Nanobody design against a SelB winged-helix domain

The target is the elongation factor SelB fourth winged-helix domain-containing protein from Clostridia.

Target sequence: MLKTRILEKNCYEEAKKLIYDYIKKNGSITAAQWRDLLNTSRKYAVALLENFDSIKLTKRIDDKRVLQD

Starting nanobody binder, numbered sequentially along the chain: QVQLQESGGGLVQAGGSLRLSCAASERSLYRYDFGWFRQAPGREREFLAQIRWFGGSTYYAESVKDRTTISRDNAKNTVYLEMNNLNADDTGIYFCAARDLLNPDSGGRYDYWGQGTQVTVSS

In silico complex, binder last:
């Protein structure tokens, strides 16, 4: 579960921009790539990916995410 | 592509401190991790410190962690290295480096490097 705080909200928006730009450039991202990119816990990295899926920013296809049109 | 320029090097007395700056050409630092490295004569380039984009996390080489601080000021597009209690082993060329978070093909290495600034510690 993501905690909602001013600091986490700022990091959330920055993470959202980063994943968008990454996928736009590279086509897709895996959960492992995302965790390494953030250098954070697996639980937190996956929670962000699930949030991005839920807001329809990303879509999970097999073992990776792509941008949701 | 980001361009990096170090400053603040020079002659420092043993027991003293260094304060280095690394000016980055891009205004947005959100897509880069930054690191400081050094190279002493006849030795391999050595990692000193990294500041990550996400959350501002910092990581330090064990050999210097007790006397070293990396920081950044996004408004000035500048990354800093402070190191205290210098000794002769700290003499060398200090490099600022940036890793582009959007480039998976770099193999996790730093993509962009400054020219370096010489630090000489006298006894």
């Amino acid at each position: 579960m993501l905690k909602t705080r001013i600091l986490e909200k700022n990091c959330y928006e920055e993470a959202k921009k980063l994943i968008y730009d990454y996928i736009k450039k590279n086509g897709s991202i895996t959960a492992a790539q995302w965790r390494d990119l953030l250098n954070t816990s697996r639980k937190y990295a996956v929670a962000l990916l699930e949030n991005f899926d839920s807001i329809k920013l990303t879509k999970r296809i097999d073992d990776k995410r792509v941008l949701q049109d | 592509q980001v361009q990096l320029q170090e400053s603040g090097g020079g002659l420092v007395q043993a027991g003293g401190s260094l304060r280095l700056s690394c000016a980055a050409s891009e205004r947005s630092l959100y897509r880069y991790d930054f690191g400081w490295f050094r190279q002493a004569p006849g030795r391999e380039r050595e990692f000193l410190a990294q500041i990550r984009w996400f959350g501002g996390s910092t990581y330090y080489a064990e050999s210097v962690k007790d006397r070293t601080t990396i920081s950044r000021d996004n408004a000035k597009n500048t990354v800093y290295l402070e190191m205290n209690n210098l000794n002769a082993d700290d003499t060398g060329i200090y490099f600022c480096a940036a890793r582009d978070l959007l480039n998976p093909d770099s193999g996790g290495r730093y993509d962009y490097w400054g020219q370096g600034t010489q630090v000489t510690v006298s006894s």

All structures and binding effects here are computed estimates, with no experimental test behind them.

Problem: The starting binder is the first reference. Does editing its CDR2 with F54L help or harm binding?

Solution: It helps, by prediction, and this candidate becomes the reference. F54 rests against target C11, L38 and Y44, whereas L54 meets C11 and E14. Binder S57 and N103 gain hydrogen bonds to target N39 and K25, respectively, while binder W53, L101 and L102 each lose a contact. The smaller hydrophobic side chain may let the loops settle differently.

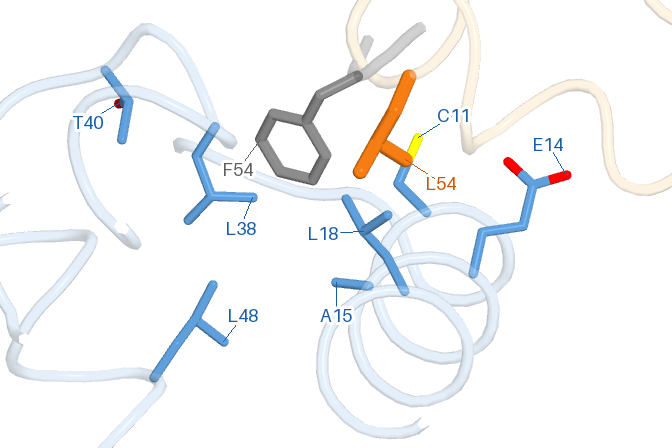
F54L near target C11, E14 and L38, with the old side chain gray, the new one orange and target residues blue. Only one of the repeated predictions is pictured each time, with dashes for its possible hydrogen bonds; the text counts only contacts that most of the models share.

Problem: Is R52W, in CDR2, a gain or a loss for binding?

Solution: Seemingly a large loss in the model. R52 hydrogen-bonds to the backbone of target D36 and L37 and lies against N39. With tryptophan, the binder has no reliable placement, perhaps because a rigid ring cannot reproduce arginine's reach and hydrogen bonding.

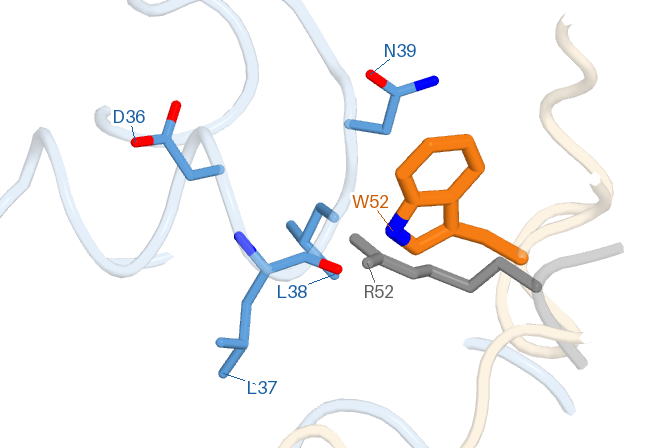
R52W beside target D36, L37, L38 and N39.

Problem: Does P104L, in CDR3, weaken or strengthen the association?

Solution: It is predicted to do neither, so the reference stays. P104 sits against target N26, while leucine only grazes Y22 and N26. Binder L102 and N103 lose hydrogen bonds to target N26 and K25, which suggests that those bonds contribute little here.

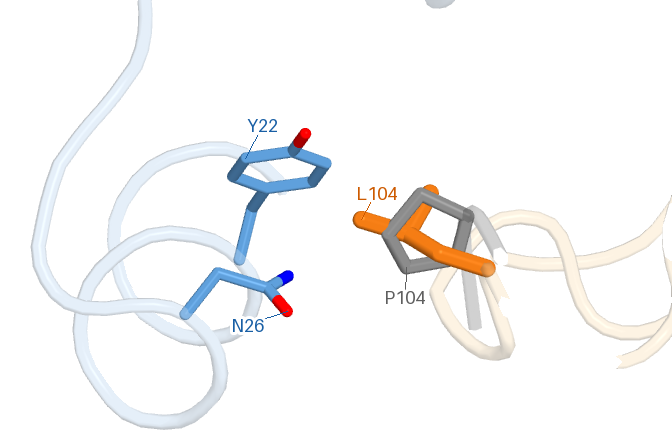
P104L beside target Y22 and N26.

Problem: True or false: L101S, in CDR3, strengthens binding.

Solution: False; predicted binding is far weaker. L101 makes a hydrophobic contact with target L37, and the serine candidate cannot be placed with confidence. A small polar side chain probably leaves that surface poorly covered.

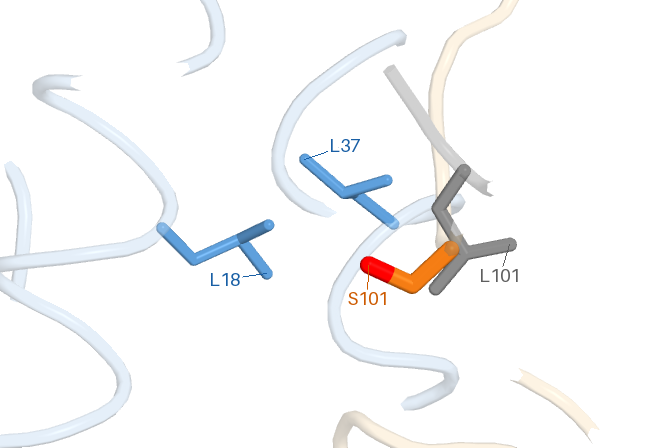
L101S, overlaid on the earlier design's pose, near target L18 and L37.

Problem: If L102F, in CDR3, were the only difference from the reference, would binding stay the same?

Solution: No, it is expected to decrease. L102 nestles against target D21, Y22 and K25, and its backbone hydrogen-bonds to N26. Phenylalanine leaves the binding position uncertain. Both side chains are hydrophobic, so shape probably matters too.

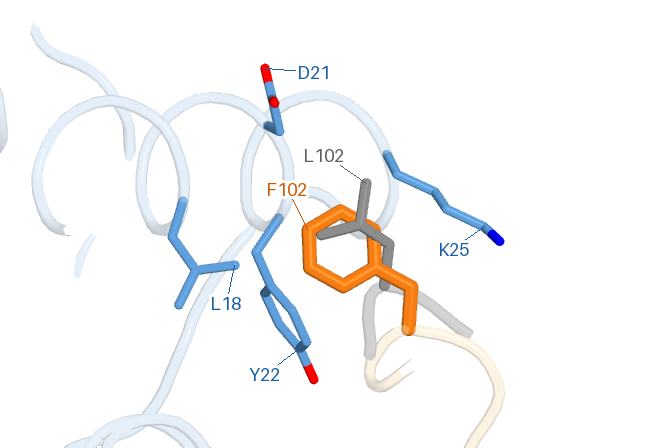
L102F among target L18, D21, Y22 and K25.

Problem: What is the binding verdict on L102H?

Solution: Unfavorable, with much weaker predicted binding. No dependable arrangement replaces leucine's contacts with target D21, Y22 and K25. Histidine is both flat and polar, which may compound a poor fit.

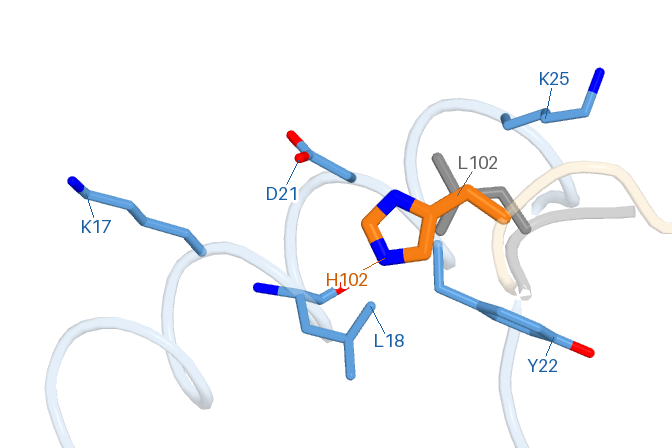
L102H, superimposed on the earlier design's pose, among target L18, D21, Y22 and K25.

Problem: Do Y30D and R31K together, in CDR1, help or harm binding?

Solution: They harm it greatly in the model. Y30 spans target E14, K17 and L18 and hydrogen-bonds to D21, while R31 just brushes L18. The candidate has no trustworthy pose. Trading a broad ring for a negative charge near target E14 and D21 is a plausible cause, but the two edits cannot be separated.

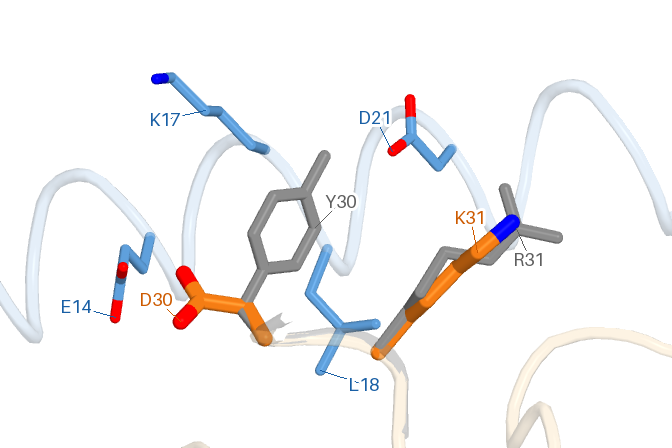
Y30D and R31K, overlaid on the earlier design's pose, near target E14, K17, L18 and D21.

Problem: Would you call R31N a gain or a loss?

Solution: Seemingly a loss in predicted binding. Arginine and asparagine both only skim target L18, so the contacts do not explain the result.

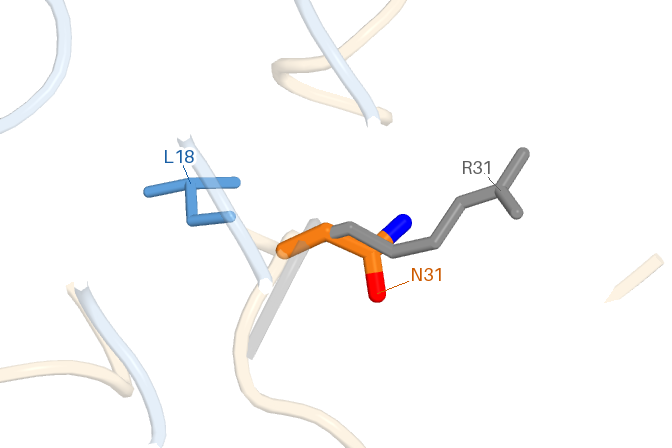
R31N beside target L18.

Problem: Does G55L, in CDR2, weaken or strengthen the association?

Solution: It greatly strengthens the modeled association, and this candidate becomes the reference. Glycine has no consistent target contact, whereas leucine reaches target L38 and T40. Covering this additional, largely nonpolar surface apparently outweighs the loss of contacts from binder L102, N103 and P104 to target K25 and N26.

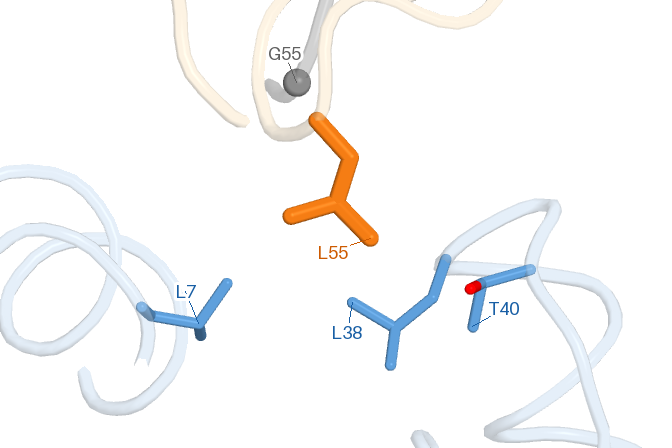
G55L near target L7, L38 and T40.

Problem: True or false: with L55 in place, R52W strengthens binding.

Solution: False; predicted binding gets weaker. Tryptophan now keeps a contact with target N39, and binder S57 gains a hydrogen bond to that residue's backbone. However, arginine's bonds to the target's D36 and L37 backbone disappear, the likely cost.

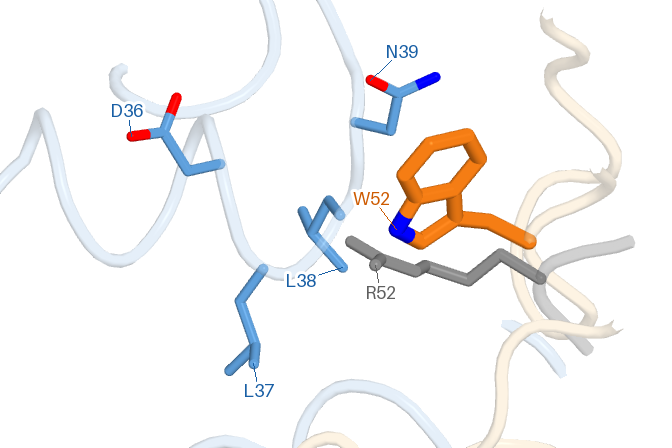
R52W beside target D36, L37, L38 and N39.

Problem: If R52Q and L102E were the only differences from the reference, would binding stay the same?

Solution: No, it is predicted to fall sharply. R52 bonds to the target's D36 and L37 backbone, and L102 now lies against target L18, D21 and Y22. The candidate finds no convincing placement. Glutamine may be too short, and glutamate may repel target D21, but their separate effects are unknown.

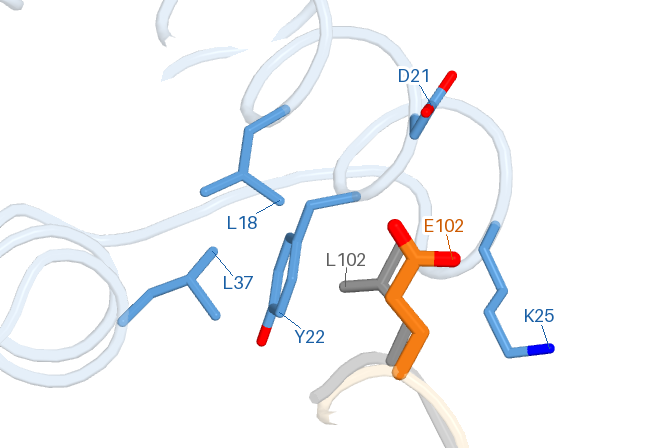
L102E, laid onto the earlier design's pose, among target L18, D21, Y22 and K25.

Problem: What is the binding verdict on L101D?

Solution: Unfavorable, with far weaker computed binding. Leucine covers target L37, while aspartate leaves the binder's position unresolved. Together with the serine candidate, this suggests that binder position 101 needs hydrophobic bulk.

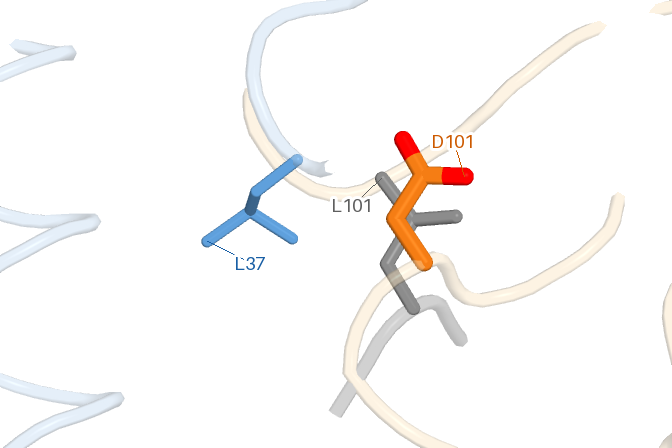
L101D beside target L37.

Problem: Does N103Y, in CDR3, help or harm binding?

Solution: It harms predicted binding. N103 has no lasting target contact in this reference, while tyrosine lies against target K25. The added contact does not account for the decline.

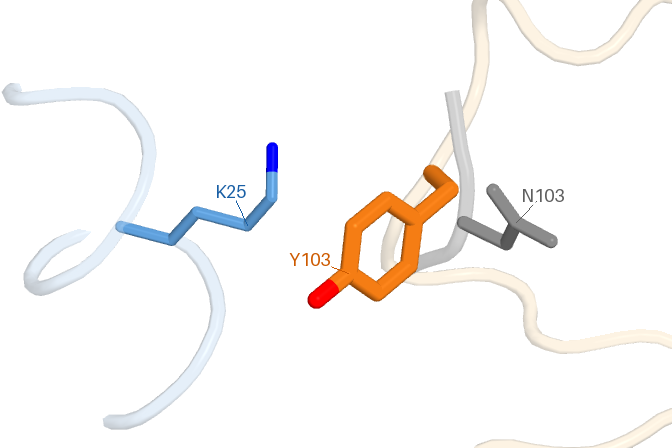
N103Y beside target K25.

Problem: Is S57R, in CDR2, a gain or a loss?

Solution: Seemingly a loss, according to the model. Serine hydrogen-bonds to target N39, and arginine bonds to that residue's backbone instead. A short side chain may hold this contact with less cost in flexibility.

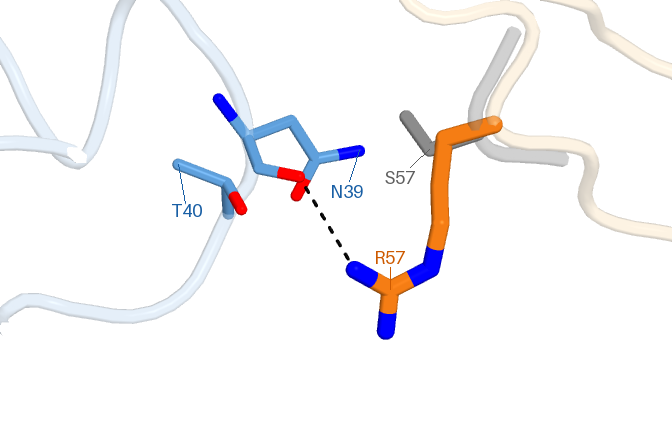
S57R beside target N39 and T40.

Problem: Does L102P weaken or strengthen the association?

Solution: It is expected to weaken it. Proline retains leucine's contacts with target L18, D21 and Y22 and adds a backbone hydrogen bond to N26. Binder R31 gains a salt bridge to target D21, and binder N103 meets target K25. Yet binder R52, L54 and L55 lose their respective contacts with target N39, C11 and T40. The rigid proline may shift the binder at CDR2's expense.

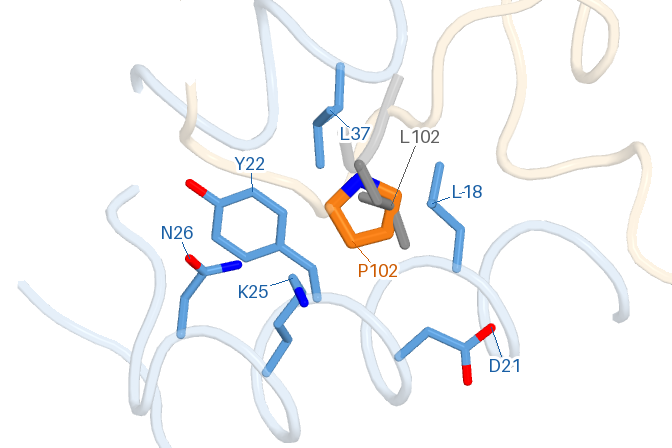
L102P near target L18, D21, Y22, K25 and N26.

Problem: True or false: Y30Q with L102E strengthens binding.

Solution: False; modeled binding gets much weaker. Y30 and L102 both touch target L18 and D21 in the reference, and the candidate has no credible pose. Two polar replacements probably cover that helix poorly, though neither edit can be blamed individually.

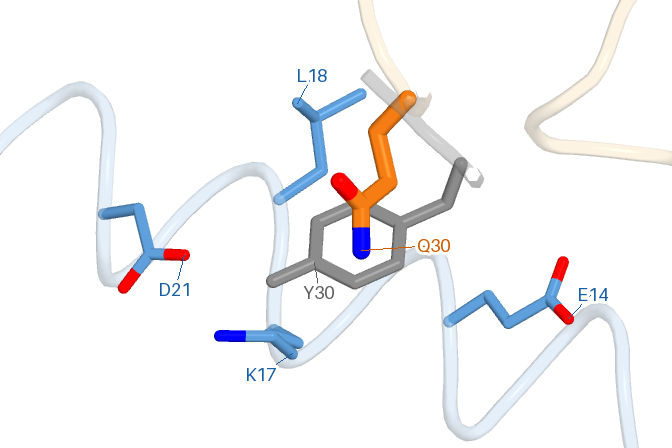
Y30Q, superimposed on the earlier design's pose, near target E14, K17, L18 and D21.

Problem: If N103Y and D105S, in CDR3, were the only differences from the reference, would binding stay the same?

Solution: No, it is predicted to increase, and this candidate becomes the reference. Y103 again meets target K25, which N103 does not, and binder L102 regains a backbone hydrogen bond to K25. Neither D105 nor S105 steadily touches the target. Since N103Y alone is unfavorable, D105S makes the difference in this pairing, perhaps by altering the loop's shape. Its effect without Y103 is unknown.

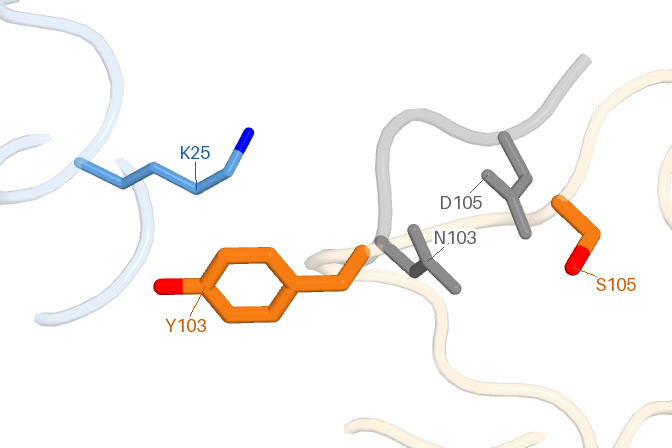
N103Y and D105S, with target K25 drawn.

The best design carries F54L, G55L, N103Y and D105S. It has a confidently modeled interface and is predicted to bind far better than the starting binder.

Final sequence: QVQLQESGGGLVQAGGSLRLSCAASERSLYRYDFGWFRQAPGREREFLAQIRWLLGSTYYAESVKDRTTISRDNAKNTVYLEMNNLNADDTGIYFCAARDLLYPSSGGRYDYWGQGTQVTVSS

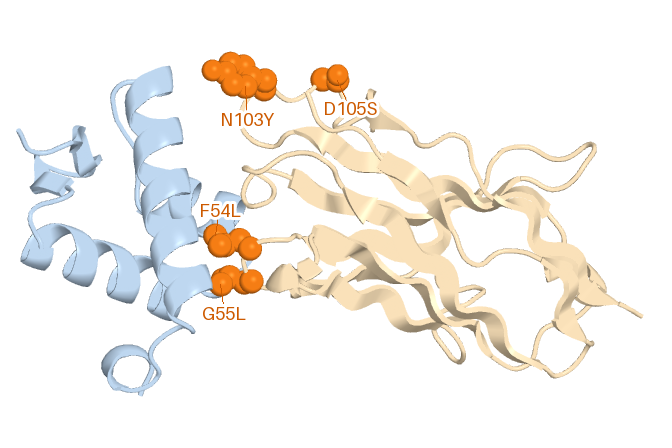
The whole final complex, with the target pale blue, the binder pale orange and side chains that differ from the start as orange spheres.

Against this target, the predictions favor leucines at binder positions 54 and 55, together covering target C11, E14, A15, L38, T40 and Y44. Beside them, they favor arginine at 52 to bond with the target's D36 and L37 backbone, and serine at 57 to bond with target N39. Binder Y30 and L102 cover the target helix around L18 and D21, although Y30 is never edited alone. Arginine is preferred to asparagine at binder position 31, and tyrosine at 103 is favored when paired with serine at 105.

The predictions argue against tryptophan at binder position 52, arginine at 57, and rings or proline at 102. They also disfavor small polar or acidic side chains at 101, even though L101 is not among the final design's main contacts.